The target is a 4'-phosphopantetheinyl transferase domain-containing protein from unclassified Flavobacteriales.

Target sequence: MPILQKKNNSVHQQIGVWHILESIDDLINLLKIKGFDVNNLLETKNELRLKQWLAVRLLLLEFYPNETINYDKFGKPFLANGVEISVSHANEYAAITLNTEKKCGIDIEKISTKVEKIKHKFLNEKELALANSFEKLTAFWCAKEALYKLYGEKELIFNEQLLLEPLNESLIKGTIKHGDKAEEHNLVVEKIDDFLLVYTI

Starting minibinder sequence: MSREERDEEELEEAAAELLYLQRRVNSLAGSGQVGELKPDIDEAIARAERAYRRVPDKNSENARDVRSLAQQFADVDDMIAYWANR

Computed backbone of the complex, before any changes:
Amino acid sequence: MPILQKKNNSVHQQIGVWHILESIDDLINLLKIKGFDVNNLLETKNELRLKQWLAVRLLLLEFYPNETINYDKFGKPFLANGVEISVSHANEYAAITLNTEKKCGIDIEKISTKVEKIKHKFLNEKELALANSFEKLTAFWCAKEALYKLYGEKELIFNEQLLLEPLNESLIKGTIKHGDKAEEHNLVVEKIDDFLLVYTI
Amino acid sequence: MSREERDEEELEEAAAELLYLQRRVNSLAGSGQVGELKPDIDEAIARAERAYRRVPDKNSENARDVRSLAQQFADVDDMIAYWANR
Repeated sequence: MPILQKKNNSVHQQIGVWHILESIDDLINLLKIKGFDVNNLLETKNELRLKQWLAVRLLLLEFYPNETINYDKFGKPFLANGVEISVSHANEYAAITLNTEKKCGIDIEKISTKVEKIKHKFLNEKELALANSFEKLTAFWCAKEALYKLYGEKELIFNEQLLLEPLNESLIKGTIKHGDKAEEHNLVVEKIDDFLLVYTI
Repeated sequence: MSREERDEEELEEAAAELLYLQRRVNSLAGSGQVGELKPDIDEAIARAERAYRRVPDKNSENARDVRSLAQQFADVDDMIAYWANR
């Protein structure tokens, strides 16, 4: 099924996940049926990225049939109706979260053994000691990417300004540090086959 | 460490660097910040190509990953141009 998840996570938050099985032509036709203006298609040679781009729009239209994705000066997506949005894609998956109350972030990534070689790029020493598996390393990376997207302004230093404290196997407390300020956001970790879906709540 | 072991380790490290940059590009795809990664991407691809040439097994997991990950950057120049014109 193309739609893997379509849920109201709360009265204010929706989550959508699309498993991309369709051809590009099929995805375009689905968008046309929903009223998408084909003059607004992404121009790219990257077929996988085009499929992911199309699936994200299909997910949006499942929740808000009259919205389009716009981007601010920092490249953060926003909707004209003011609902907060965050998007992510990896391989054959696209994911979206929508929140009518507050900022949100979402990230989806394949669990990979290679994260061991790069973990110091995004984790501090406390976090390195806590993330003792490829799955935990991937979850921590997803959590920091989701926090980065939630913040949405300028580049944050992942191992200094995005701090994680796992609360249990499926819940992480994240902190965004900027100047003298600290913002706390809880993140949920869900597993989908060999991928992790991580989103703020 | 033998020559074979060194070549395999370098291939794995090159693949891991491509993975890191690919995921960063995915996170930055809606922003003009992708252009700041371009020099790192070019170096990572060149490193991966050199490492790939040195290994005898072109069908190992790391060799396949290098090919697959390198293709994910095929549209980076188009993305940079798009944001430069906004």

All structures here are computed, and every effect on binding is a prediction drawn from them rather than a measurement.

## Design 1: position 31

The starting binder is the first reference, the best design so far against which a change is judged. The change is S to I at position 31, a loop serine that rests against the target's G75. With isoleucine present, predicted binding appears diminished, and the reference stands.

I31 only grazes the target's Y71, G75, K76 and P77. A bulky, branched side chain probably cannot sit as close to this stretch as serine does.

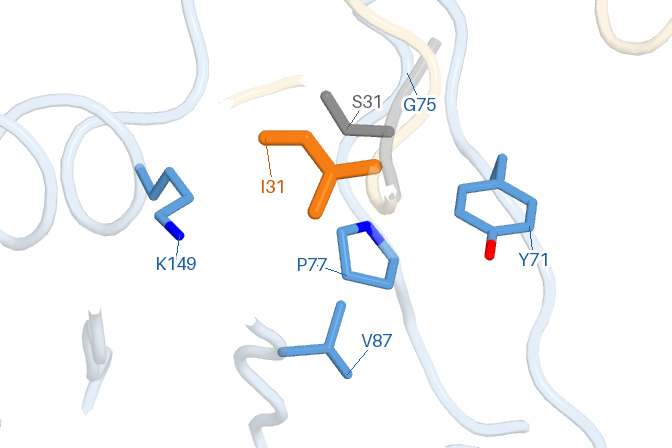
S to I at position 31, with the old binder laid onto the new pose: old side chain gray, new side chain orange, and target Y71, G75, P77, V87 and K149 blue. The close-ups each come from a single predicted structure, whose polar contacts are dashed; the description keeps to bonds found in a majority of the models.

## Design 2: position 26

N to K at position 26 replaces a helix 1 asparagine that lies against the target's H89. The model suggests that this may render the binder less potent than the reference, so N26 stays.

K26 still meets H89, forms salt bridges with target D107 and E109, and hydrogen bonds to the backbone of H89 and I108. Other contacts rearrange: some form, but binder S31 leaves target G75 and binder Q33 loses its hydrogen bond to target Y148. Those losses, or the cost of stripping water from lysine, may outweigh the attractive charge pairs.

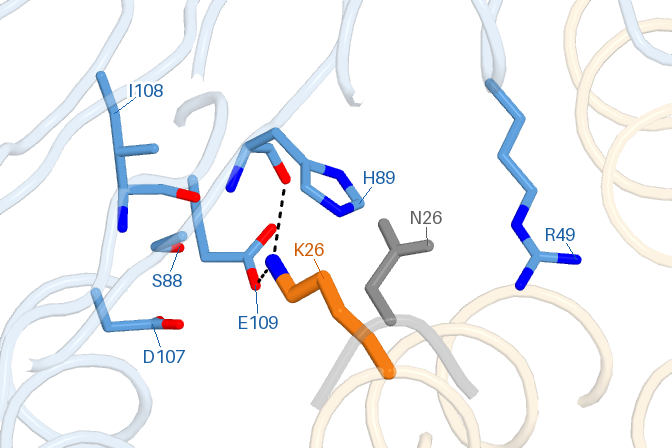
N to K at position 26, with target H89, D107, I108 and E109.

## Design 3: positions 23 and 83

This design combines R to M at position 23 with W to F at position 83. In helix 1, R23 lies against target W141, pairs with E109 and hydrogen bonds to the K110 backbone. In helix 4, W83 touches target Y71. The variant is predicted to be a stronger binder and becomes the reference.

M23 settles against target E109, I118 and W141, while F83 keeps the Y71 contact. The binder shifts, bringing its L19 onto target K117 and I118 and its R24 onto W141, while its E9 and E12 lose their salt bridges to K117. Flexible, nonpolar methionine plausibly suits the I118 and W141 surface, though neither change can be credited alone.

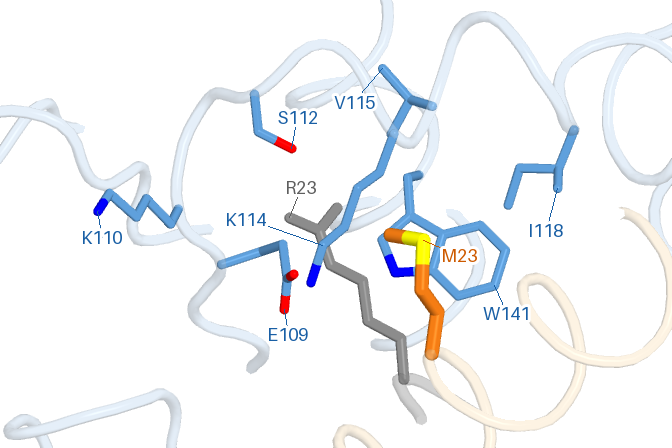
R to M at position 23, with target E109, K110, I118 and W141.

## Design 4: position 24

R to N at position 24 replaces a helix 1 arginine that lies along target W141 and F158 and forms a salt bridge with E145. Placed in the reference, the change shifts computed binding unfavorably and is dropped.

N24 touches only W141. Short and neutral, asparagine seems unable to replace either arginine's long packing surface or its charged tip.

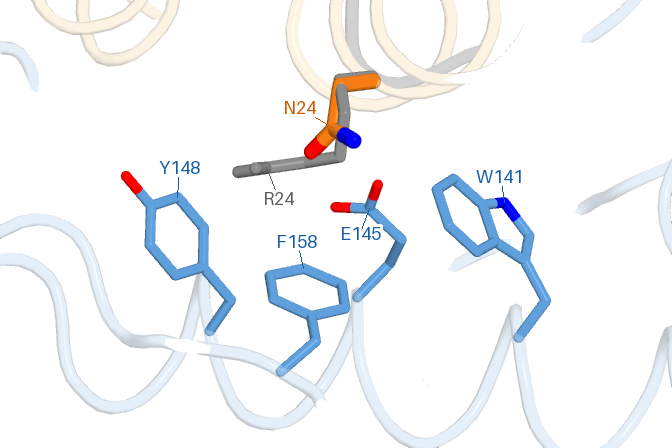
R to N at position 24, with target W141, E145, Y148 and F158.

## Design 5: positions 36 and 79

The changes are E to V at position 36 and M to F at position 79. In helix 2, E36 hydrogen bonds to target Y148 and touches K154; in helix 4, M79 leans on target R49. For this pair, the prediction is that binding holds about level, and the reference is unchanged.

V36 meets target E155 instead, and F79 spans target L42 and R49. Binder R24 and D75 lose packing against target E145 and N46, respectively. Gains and losses may roughly cancel.

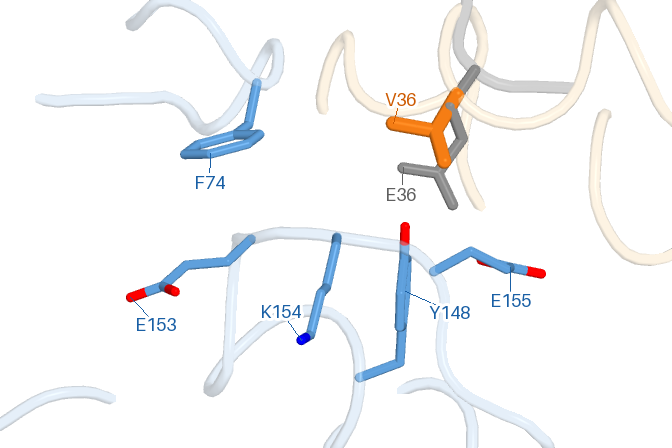
E to V at position 36, with target Y148, K154 and E155.

## Design 6: positions 20 and 82

Y to W at position 20 accompanies Y to L at position 82. Y20, in helix 1, nestles among target I118, K121 and W141, and Y82, in helix 4, rests on target L42 and W53. In the presence of both changes, modeled binding appears greatly diminished. Neither is kept.

W20 retains I118 and K121 but loses W141, while L82 keeps L42 and trades W53 for target R49. Binder D75 also loses its salt bridge to R49. Weakened aromatic packing at either target tryptophan could explain the fall.

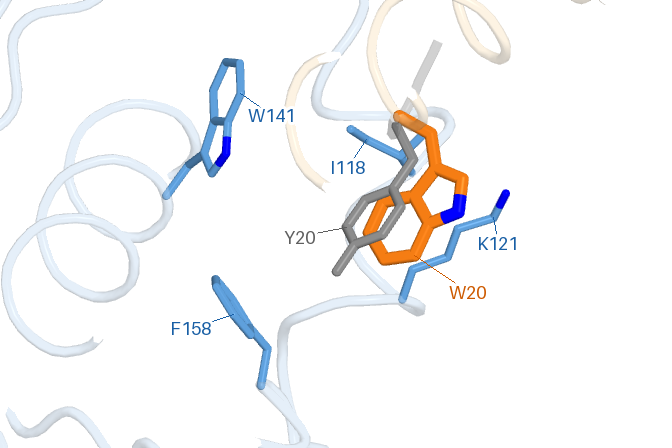
Y to W at position 20, with target I118, K121, W141 and F158.

## Design 7: positions 22 and 82

Here Q to N at position 22 joins Y to F at position 82. Q22, in helix 1, only brushes target K114, whereas Y82 sits against target L42 and W53. By prediction, the pair may render the binder far less potent than the reference, which stays.

N22 makes no lasting contact, and F82 keeps both partners while adding target R49. The binder shifts: its E12 and A16 engage target K117, but its L19, M23 and R24 lose packing on K117, I118 and E145, respectively. This displacement of helix 1 may be the cost, though the local contacts do not reveal which change causes it.

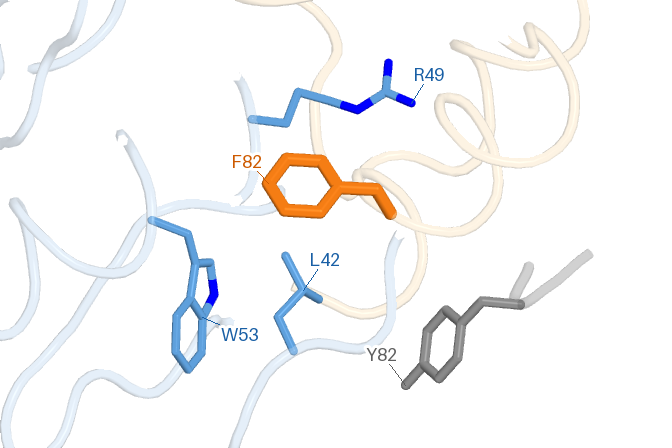
Y to F at position 82, with the old binder laid onto the new pose, beside target L42, R49 and W53.

## Design 8: positions 32 and 83

The changes are G to N at position 32 and F to L at position 83. G32, in helix 2, makes a backbone-to-backbone hydrogen bond with target G75, and F83 touches target Y71. This variant of the reference is computed to be a weaker binder and is set aside.

N32 lies against Y71 and G75 without the backbone bond, and L83 has no stable partner. Binder N26 and A29 also part from target R49. Glycine may permit a close approach that asparagine hinders, but this design cannot separate that effect from the loss of the ring at 83.

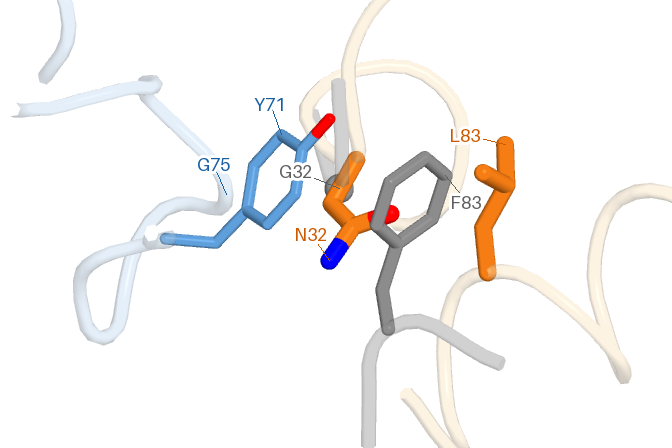
G to N at position 32 and F to L at position 83, with target Y71 and G75.

## Design 9: position 36

E to Y at position 36 replaces the glutamate that hydrogen bonds to target Y148 and touches K154. Placed in the reference, tyrosine shifts predicted binding favorably, and this design becomes the new reference.

Y36 keeps the K154 contact without the Y148 bond. Nearby, binder Q33 now lies against target Y148 and G152, and binder S31 hydrogen bonds to the target's G75 backbone, although binder M79 leaves target R49. The ring may offer lysine's hydrocarbon stem a broad surface and help seat its neighbors. Removing the charge may not suffice, since valine, in a paired change, brings no predicted gain.

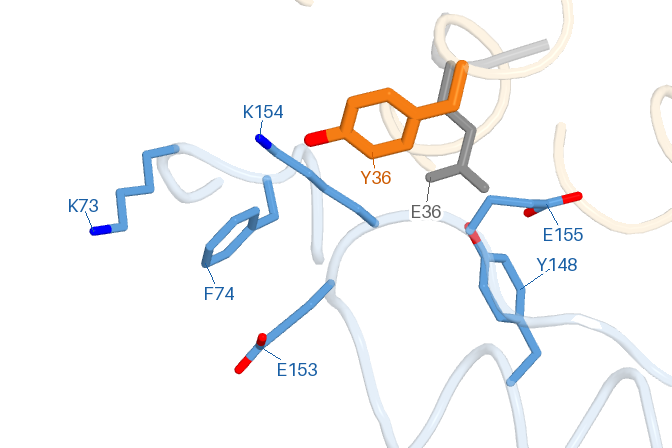
E to Y at position 36, with target F74, Y148, K154 and E155.

## Design 10: position 16

A to S at position 16 adds a hydroxyl to a helix 1 residue that skims target K117, I118 and K121. The computed consequence is that binding essentially holds, and A16 remains.

S16 hydrogen bonds to the K117 backbone, while binder S31 loses its bond to target G75. A hydrogen bond at the interface rim may gain little because it replaces one to water.

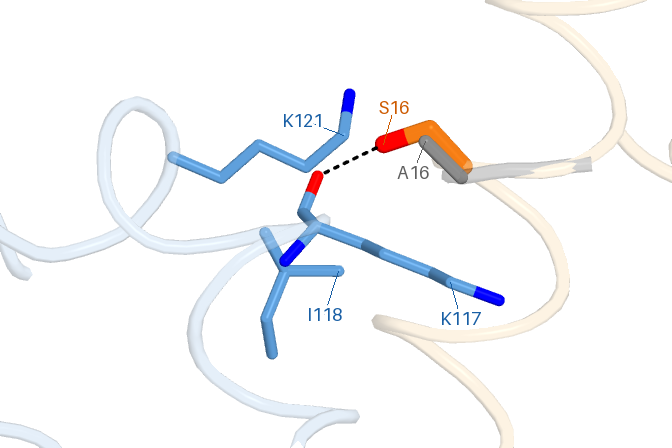
A to S at position 16, with target K117, I118 and K121.

## Design 11: positions 32 and 82

G to I at position 32 is paired with Y to H at position 82. G32 bonds to the target's G75 backbone, and Y82 in this reference touches target L42, W53 and Y71. With these changes present, predicted binding appears diminished, and both are discarded.

I32 preserves the backbone bond and adds packing on Y71 and G75, though neighboring binder residues S31 and Q33 lose hydrogen bonds to the target's backbone. H82 reaches only L42. The smaller, more polar ring probably covers this hydrophobic patch poorly, but disturbance around position 32 may also contribute.

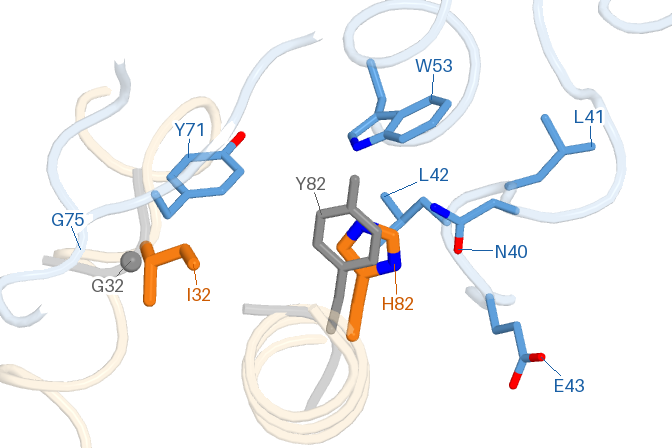
Y to H at position 82 and G to I at position 32, with target L42, W53, Y71 and G75.

## Design 12: positions 28 and 61

The changes are L to V at position 28 and E to F at position 61. L28, in helix 1, touches target Y148 and K149; E61, in helix 3, forms a salt bridge with target K117. Together they are expected to leave the binder about as potent as the reference, and neither is adopted.

V28 retains only Y148, F61 finds no steady partner, and binder Q33 gains a hydrogen bond to Y148. The lost salt bridge seems dispensable, perhaps because water screens it.

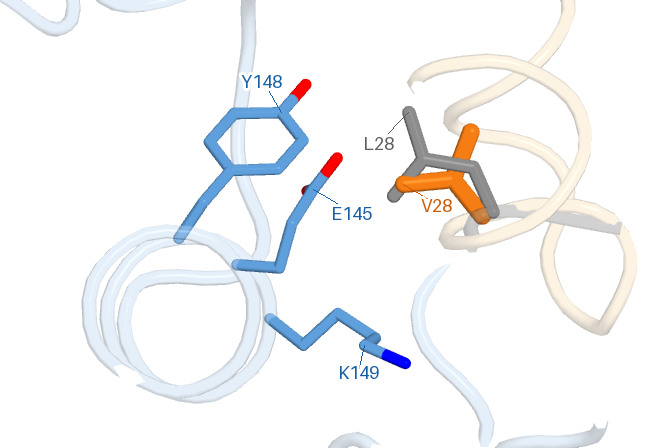
L to V at position 28, with target E145, Y148 and K149.

## Design 13: positions 19 and 24

Helix 1 receives L to F at position 19 and R to K at position 24. L19 touches target K114, K117 and I118. R24 lies along target W141 and F158 and pairs with E145 and E155. The variant is modeled as a weaker binder, so the reference stands.

F19 loses K117, and K24 keeps only W141, just as asparagine does there. Positive charge alone apparently cannot replace arginine's reach and flat guanidinium group, although F19 may share responsibility.

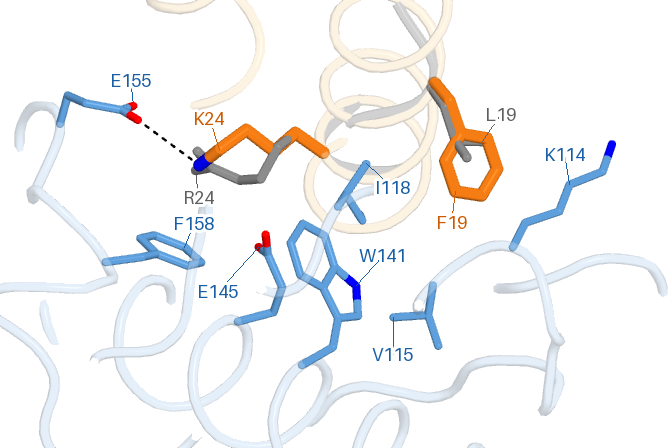
R to K at position 24 and L to F at position 19, with target K114, I118, W141, E145, E155 and F158.

## Design 14: position 75

D to N at position 75 neutralizes a helix 4 aspartate that hydrogen bonds to target N46 and forms a salt bridge with R49. Placed in the reference, it leaves predicted binding about where it was and is not carried forward.

N75 makes only glancing contact with either partner. The aspartate's interactions may be worth little, or new contacts, such as binder Y36 against target E153, may compensate.

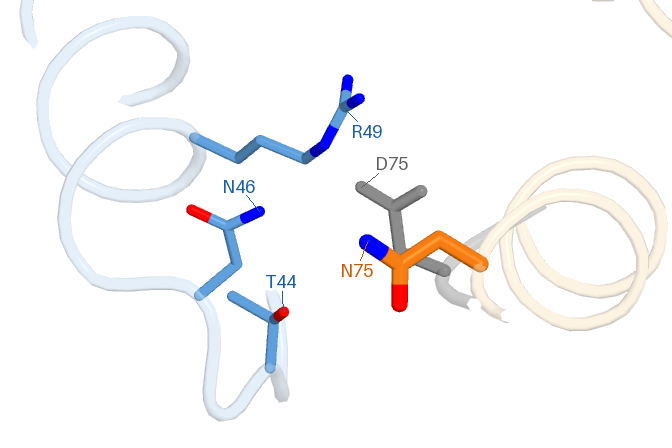
D to N at position 75, with target T44, N46 and R49.

## Design 15: position 83

F to L at position 83, now made alone, replaces the ring that rests on target Y71. The modeled result is that binding holds roughly steady, and F83 is retained.

L83 still meets Y71, so an aliphatic side chain seems adequate. This points toward N32 as the liability in design 8, with the caution that the references differ.

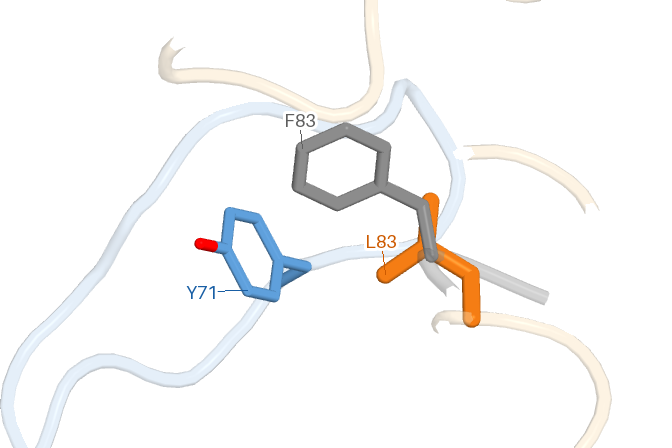
F to L at position 83, with target Y71.

## What the predictions favor

Design 9 is the best overall. It carries R to M at position 23, E to Y at position 36 and W to F at position 83. Its interface is confidently modeled, and it is predicted to bind far better than the start.

Final sequence: MSREERDEEELEEAAAELLYLQMRVNSLAGSGQVGYLKPDIDEAIARAERAYRRVPDKNSENARDVRSLAQQFADVDDMIAYFANR

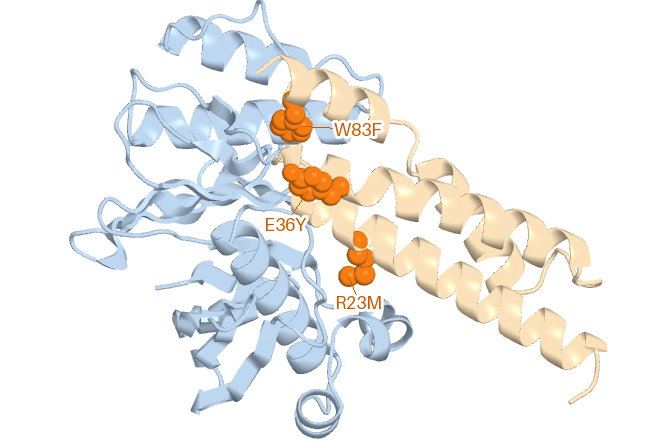
The whole final complex, with the target pale blue, the binder pale orange and the side chains changed at positions 23, 36 and 83 as orange spheres.

The predictions favor a helix 1 that covers the target's I118 and W141 with nonpolar and aromatic side chains, here L19, Y20 and M23. Beside them, arginine at 24 supplies both packing and salt bridges to target E145 and E155. Small residues at binder positions 31 and 32 suit the approach to target G75, and tyrosine at 36 suits target K154. In helix 4, Y82 covers target L42, W53 and Y71, while position 83 accepts phenylalanine or leucine.

The predictions argue against shortening R24, adding bulk at 31 or 32, or placing lysine at 26. They also favor keeping Y20 and Y82, although the evidence there, as at 32, comes only from paired changes. Binder positions 16, 28, 61, 75 and 79 appear more tolerant. An added salt bridge or hydrogen bond does not by itself promise a predicted gain, and must be weighed against the contacts it displaces.